A histidine on a helix of the target, a bacterial EthD family reductase, sits at the heart of this site. A leucine in a loop and an arginine on another helix lie nearby, and a valine, proline and leucine form a nonpolar patch further along.

Target sequence: MRGATVDISTQRTEHLMLKVYILSRRRSDLTHEQYMAHWQNVHAPLFSSQPDTKRYVRRYIQSHLTGDRPEGPVLGDVDGIVQLWFDDIDGFHAFANSPSYRNVIQPDEERFTDPAKCEYFFTTEHVIME

Starting 91-residue minibinder: SIKEYFEFIEKLVKYIKELQKELPGISYNEAFAIFTQGFAYYENGEYEEMYEFLDENVDDEEDKEIILEALEEAGEDEDFKEYFKAFREPQ

Predicted structure:
Amino acid sequence: MRGATVDISTQRTEHLMLKVYILSRRRSDLTHEQYMAHWQNVHAPLFSSQPDTKRYVRRYIQSHLTGDRPEGPVLGDVDGIVQLWFDDIDGFHAFANSPSYRNVIQPDEERFTDPAKCEYFFTTEHVIME
Amino acid sequence: SIKEYFEFIEKLVKYIKELQKELPGISYNEAFAIFTQGFAYYENGEYEEMYEFLDENVDDEEDKEIILEALEEAGEDEDFKEYFKAFREPQ
């Protein structure tokens, strides 16, 4: 019998996924409302329907500002926060260089965001509490 | 102009939401995909391709008729057609 050793391979086979945060800012000639309408109603379905999105992006979440402005914390000034999960950095690069991104997604990003003002963060998730 | 573009976006969203309401159980994103690809064929006069697309993606004959009526309604708006062509053919 292969013994009672705890199989820690489950922890190793649960590869830490790459989570990309993008702090997204609108074009200067749009209102925040116009940015949000395009992002939710046009960009989201264009993004999620693409073949290369389905191939490389494991999860896509849009974080929408609530408008709450409590006193105390330093409040950020972005229009939206994009959260994307990839298997790894190679998956991100493959997506970023893909026909879906170059021909459909990136042109649509230029319709409502200012790419020079969008900040990318490449992270891994470490769950502390559930 | 940017104003005219976002007026087009509002119309696009309106047409898709109306279609979604008539097709029970369909998500907004599914309605968006069906409408935009279907309308691309419709506005180009590519009716055989449109019907093939609908046959491949929609099983219910009544649902196909609902989609066709939505495309025909949008097709009566000449400004919408002009901006839709530019939207589908990125610069």

All structures and binding effects here are computed, and only experiments could confirm them.

At the start, the binder's first helix sets Ile2 against target Asp29 and Leu30, while its Tyr5, Phe6 and Ile9 gather around target His38 and its Val13 meets target Asn41. From the second helix, binder Tyr28 hydrogen-bonds to the backbone of that asparagine, and binder Asn29 and Phe32 reach the nonpolar patch. Near the C-terminus, binder Phe87 and Pro90 meet target Arg111 and Pro107, respectively. Substitutions always refer to the binder, and each design is made from and compared with the current lead.

## Design 1: positions 2 and 40

With I2V and A40G, affinity for the target will probably increase. Binder Ile2 rests against target Asp29 and Leu30, whereas the shorter valine only brushes them, along with Arg27 and Gln34. Position 40, in the second helix, has no lasting contact either way. These contacts don't explain the gain, and neither substitution can be credited alone. Both are carried forward.

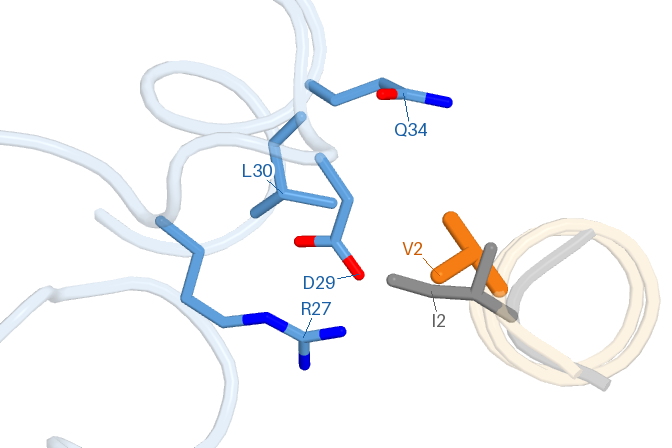
I2V, with the old side chain in gray, the new one in orange, and target Arg27, Asp29, Leu30 and Gln34 in blue. Each close-up shows one of several predicted models, with close polar atoms joined by dashes; some don't hold up in repeat predictions, and the text doesn't count them.

## Design 2: positions 3, 22, 64 and 83

Predicted affinity following K3E, E22K, K64R and Y83K turns out higher. None of these helical positions steadily touches the target before or after, although binder Val2 now settles against target Leu30. The altered charges may act indirectly, perhaps through the binder's own helices. This becomes the current lead.

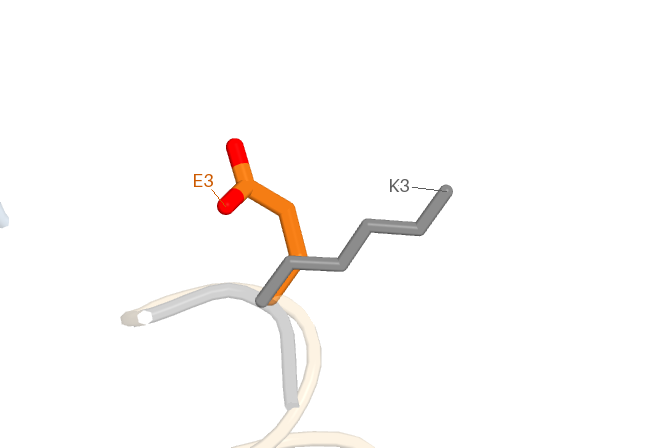
K3E, with no target residue close enough to be drawn.

## Design 3: positions 5, 6, 28 and 33

Per the model, combining Y5A, F6L, Y28I and A33N probably lowers affinity sharply. The variant has no reliable placement on the target. In the current lead, the rings of Tyr5 and Phe6 lie against target His38, Tyr28 bonds to the target backbone, and Ala33 grazes target Ser49. Losing those rings and the hydroxyl together plausibly removes too much support.

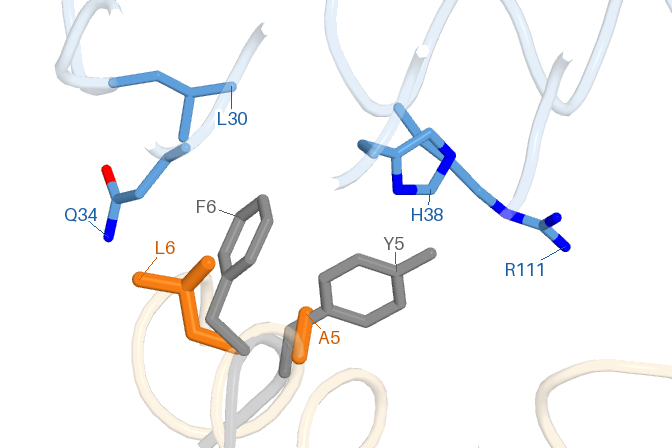
F6L and Y5A laid onto the earlier pose, with target Leu30, Gln34, His38 and Arg111.

## Design 4: positions 6 and 90

In the F6W and P90K variant, predicted recognition of the target is poorer than in the current lead. Tryptophan keeps the phenylalanine's partners, target Leu30, Gln34 and His38. Lysine reaches target Pro107, which the current lead's Pro90 no longer steadily touches. However, binder Val2 loses target Leu30. The bulkier ring may nudge the first helix, though the lysine could share the blame.

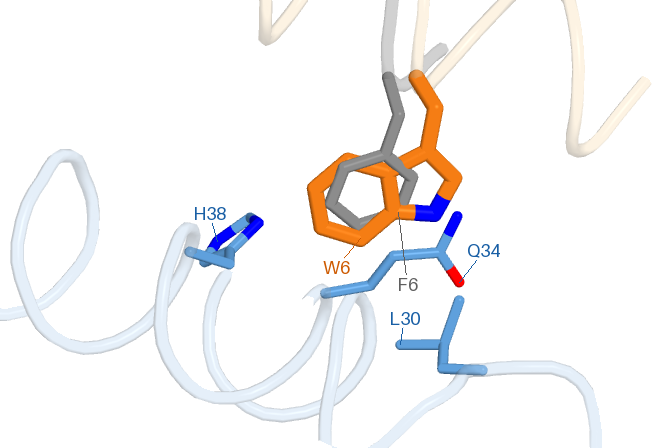
F6W beside target Leu30, Gln34 and His38.

## Design 5: positions 3, 37, 83 and 90

Given E3K, Q37L, K83Y and P90I, affinity will probably fall steeply. Ile90 adds contact with target Pro107 and Arg111, while the other positions stay clear of the target, so the contacts don't account for the loss. E3K and K83Y undo part of design 2, which may matter but isn't tested separately.

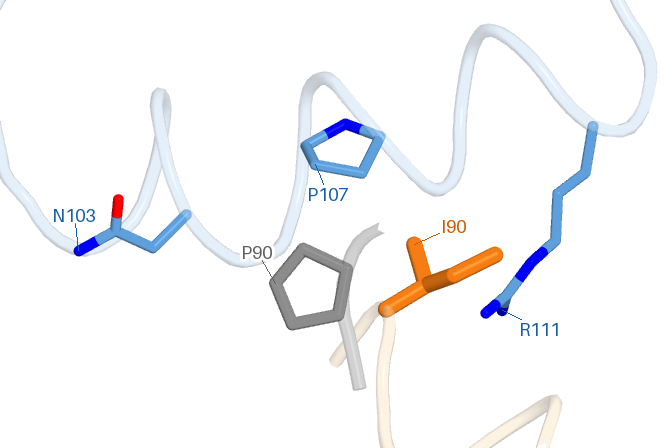
P90I with target Asn103, Pro107 and Arg111.

## Design 6: positions 6, 13, 32 and 90

Computed affinity after F6M, V13G, F32M and P90I comes out far lower. The model cannot settle on a bound arrangement. Flexible methionines replace the rigid rings that cover target His38 and the patch of Val42, Pro45 and Leu46, and probably fill those surfaces less well. Glycine also removes the side chain facing target Asn41 and tends to loosen a helix.

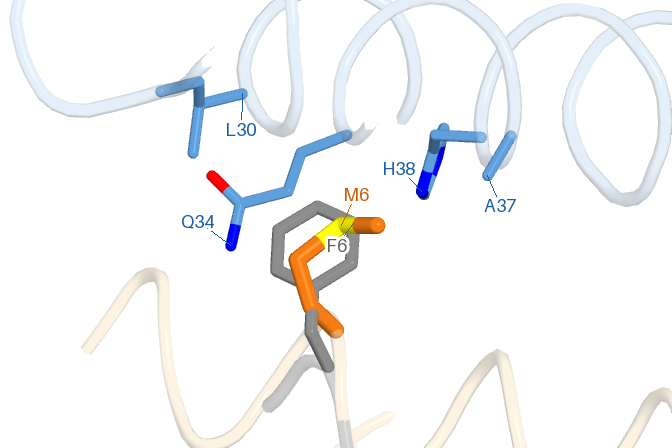
F6M laid onto the earlier pose, with target Leu30, Gln34, Ala37 and His38.

## Design 7: positions 5, 6, 87 and 90

The model suggests that Y5F, F6N, F87L and P90F together greatly reduce affinity. No convincing complex emerges. In the current lead, Phe87 lies against target Val42 and Arg111, and its backbone hydrogen-bonds to the arginine. Leucine has the same backbone but no flat face to offer. Meanwhile, the small, polar Asn6 seems a poor cover for target Leu30.

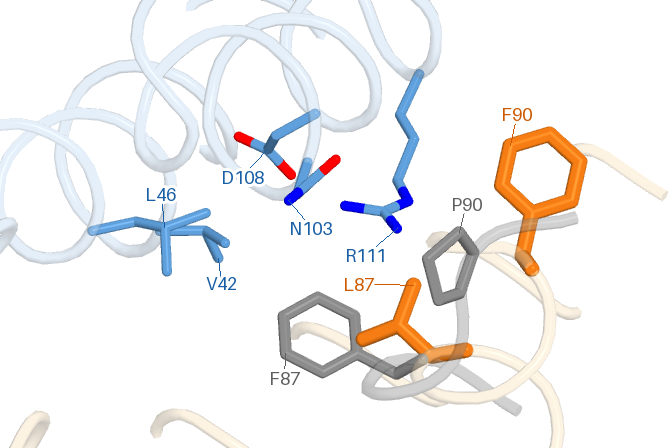
F87L and P90F with target Val42, Leu46, Asn103, Asp108 and Arg111.

## Design 8: positions 2, 28, 29 and 87

For the V2I, Y28W, N29D and F87S variant, modelled recognition is much poorer than in the current lead. The binder adopts a different pose, with Ile2 off the target. Trp28 trades target Asn41 for Glu33, Met36 and Ala37, plus a hydrogen bond to Gln40. Asp29 on the binder leaves target Pro45 to bond with Gln40 and His64, and Ser87 leaves target Val42 and Arg111 to bond with Asn41. The new hydrogen bonds apparently cannot make up for the original fit.

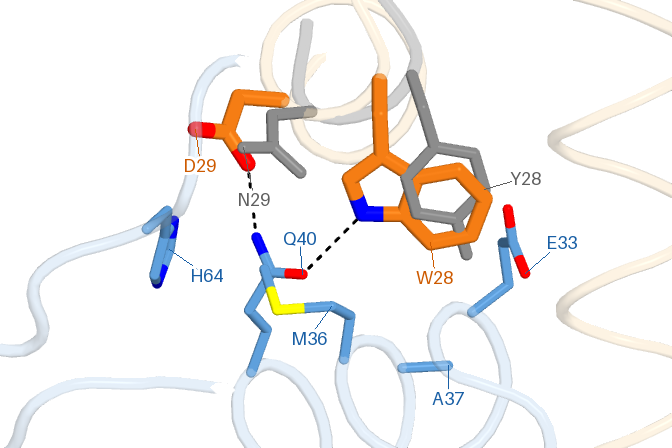
Y28W and N29D, with the old binder laid onto the new pose, beside target Glu33, Met36, Ala37, Gln40 and His64.

## Design 9: positions 9, 28, 29 and 90

With I9E, Y28Q, N29W and P90W, affinity will probably drop a long way. The binder's position becomes uncertain. Glutamate puts a charge where Ile9 meets target Val42, which is usually costly against a nonpolar surface. Gln28 also gives up the ring lying on target Asn41, and Trp29 may crowd target Pro45.

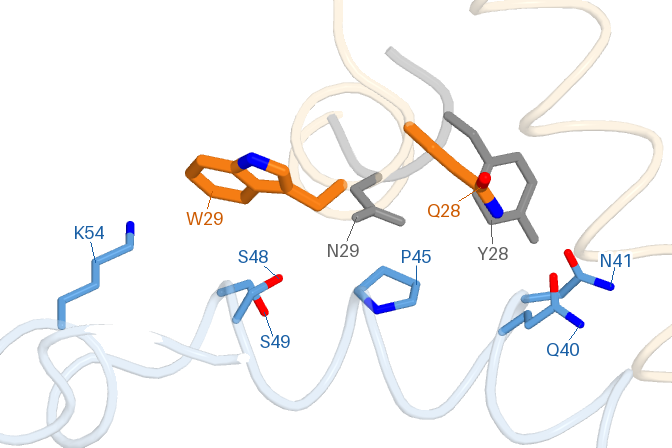
N29W and Y28Q with target Gln40, Asn41, Pro45, Ser48, Ser49 and Lys54.

## Design 10: positions 5, 28, 32 and 87

Expected affinity following Y5D, Y28H, F32W and F87Y is much lower. The model finds no dependable way to dock it. Aspartate removes the ring beside target His38 and Arg111. The other substitutions stay aromatic but change size or polarity, so target Asn41 and the nonpolar patch may need particular shapes, though Y5D alone could be responsible.

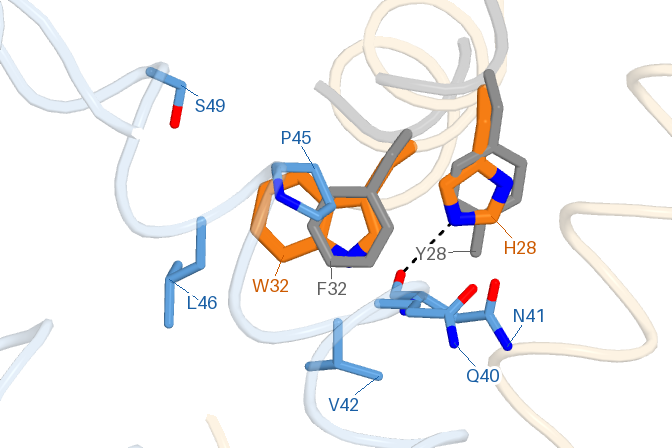
F32W and Y28H with target Gln40, Asn41, Val42, Pro45, Leu46 and Ser49.

## Design 11: positions 2, 5, 6 and 87

According to the model, V2T, Y5L, F6N and F87L probably weaken binding severely. The complex is left poorly defined. Polar side chains replace the nonpolar ones facing target Leu30, and leucines replace the rings next to target Arg111. F6N and F87L also appear in design 7, which casts suspicion on the pair without separating them.

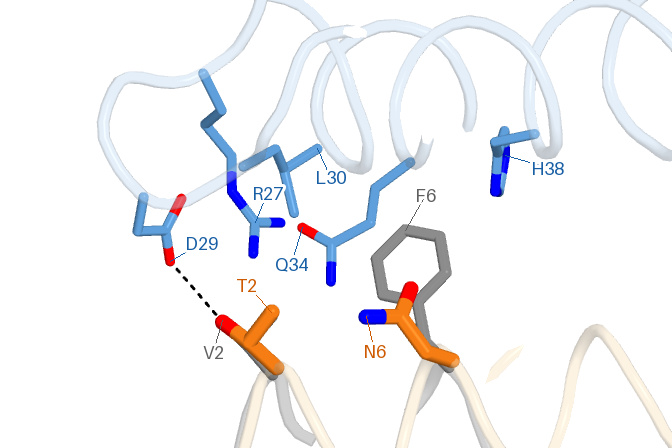
V2T and F6N with target Arg27, Asp29, Leu30, Gln34 and His38.

## Design 12: positions 2 and 32

In the V2F and F32Y variant, recognition is predicted to be far below that of the current lead. No trustworthy binding mode is found. Tyrosine adds only a hydroxyl, but against target Val42, Pro45 and Leu46 it may lack both room and a bonding partner. Alternatively, Phe2 could be too large beside target Asp29 and Leu30.

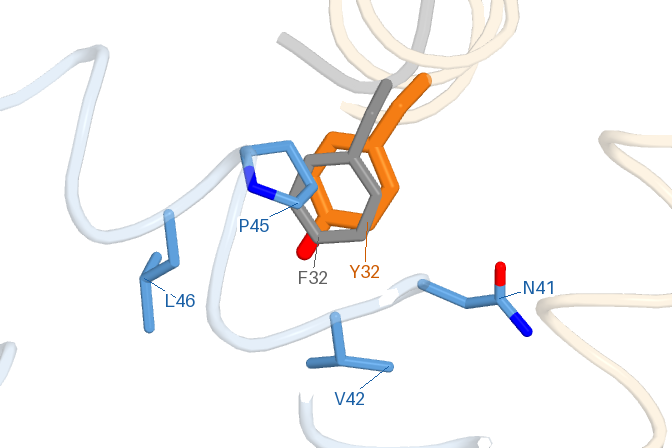
F32Y with target Asn41, Val42, Pro45 and Leu46.

## Design 13: positions 13 and 32

After V13A and F32L, affinity will probably decrease greatly. The pose shifts, and Ala13 only skims target Asn41. Leu32 touches target Asn41 and Pro45 but misses Val42 and Leu46, which the phenylalanine covers. Binder Tyr28 still hydrogen-bonds to Asn41, though no longer to its backbone. Binder Ile9 and Tyr28 pick up target Ala37 and Gln40, respectively, while binder Val2 and Asn29 lose their hold on Leu30 and Pro45. The smaller side chains seem to let the binder slide.

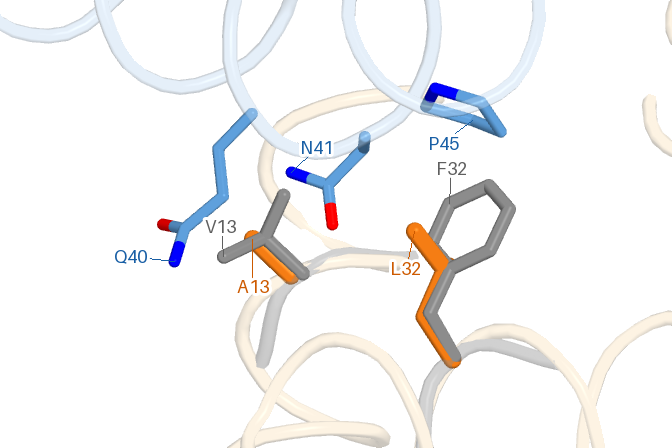
F32L and V13A, with the old binder laid onto the new pose, beside target Gln40, Asn41 and Pro45.

## Design 14: positions 29 and 87

Modelled affinity with N29L and F87Y ends up far lower. Leu29 meets target Pro45 just as the asparagine does. Tyr87 stays against target Arg111 but loses Val42 and the backbone hydrogen bond. The added hydroxyl may push the ring out of place, although N29L could also contribute.

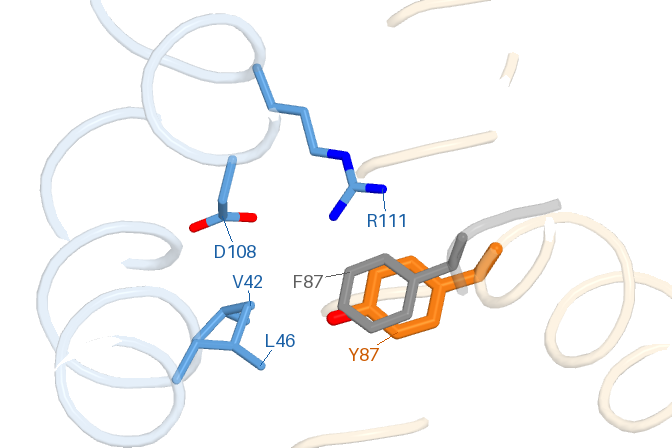
F87Y with target Val42, Leu46, Asp108 and Arg111.

## Design 15: positions 16, 39, 75 and 76

Per the model, the set I16V, F39L, G75A and E76A probably boosts affinity. None of these positions has lasting contact with the target, before or after. Alanine favors a helix more than glycine does, and Val16 and Leu39 may adjust the binder's internal fit, so an effect on the fold is plausible. This becomes the current lead.

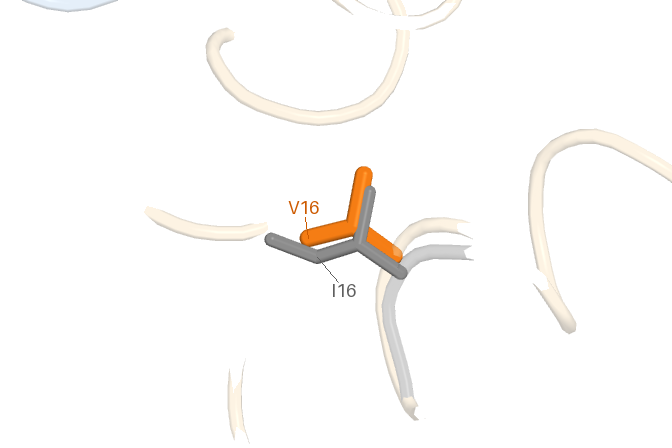
I16V, with no target residue near enough to be shown.

## Design 16: positions 6, 32, 37 and 87

For the F6T, F32I, Q37H and F87E variant, computed recognition is much worse than in the current lead. It cannot be placed with any certainty. The phenylalanines covering target His38 and the nonpolar patch are all gone, and any attraction between Glu87 and target Arg111 appears insufficient to compensate. Binder Gln37 only grazes target Ser49, so its replacement probably matters less.

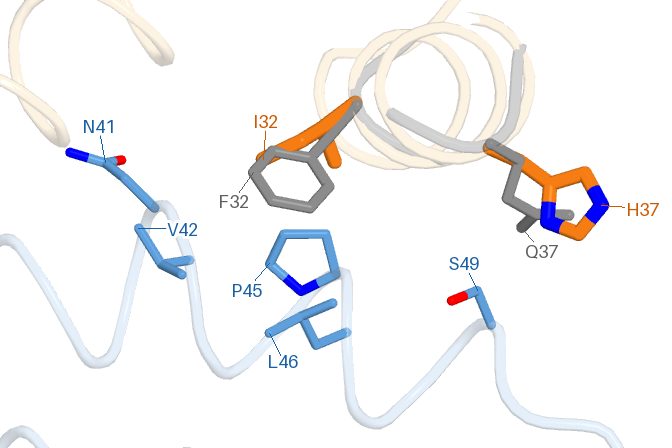
F32I and Q37H laid onto the earlier pose, with target Asn41, Val42, Pro45, Leu46 and Ser49.

## What this target wants

The best overall is design 15, which carries I2V, K3E, I16V, E22K, F39L, A40G, K64R, G75A, E76A and Y83K. It is predicted to bind far better than the start, with a confidently modelled interface.

Final sequence: SVEEYFEFIEKLVKYVKELQKKLPGISYNEAFAIFTQGLGYYENGEYEEMYEFLDENVDDEEDREIILEALEEAAADEDFKEKFKAFREPQ

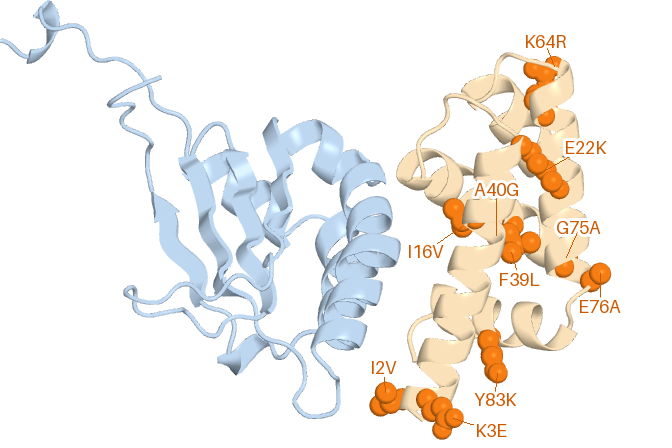
The whole final complex, with the target in pale blue, the binder in pale orange and the side chains that differ from the start as orange spheres.

The predictions favor keeping three binder phenylalanines: Phe6 against target Leu30, Gln34 and His38, Phe32 over target Val42, Pro45 and Leu46, and Phe87 between target Val42 and Arg111, with its backbone bonded to the arginine. They also favor tyrosines where a ring can be paired with a hydrogen bond, with Tyr5 bonding to target His38 in the final model and Tyr28 to the backbone of target Asn41. Compact side chains complete the fit, with binder Val2, Ile9, Val13 and Asn29 meeting target Leu30, Val42, Asn41 and Pro45, respectively.

The predictions discourage shrinking or enlarging those rings, or bringing hydroxyls and charges onto the nonpolar patch, though these changes always come in combination, so individual blame is uncertain. Extra contact from binder position 90 brings no predicted gain in the designs that make it. The computed improvements come from keeping the aromatic contacts, trimming position 2 and adjusting residues away from the interface.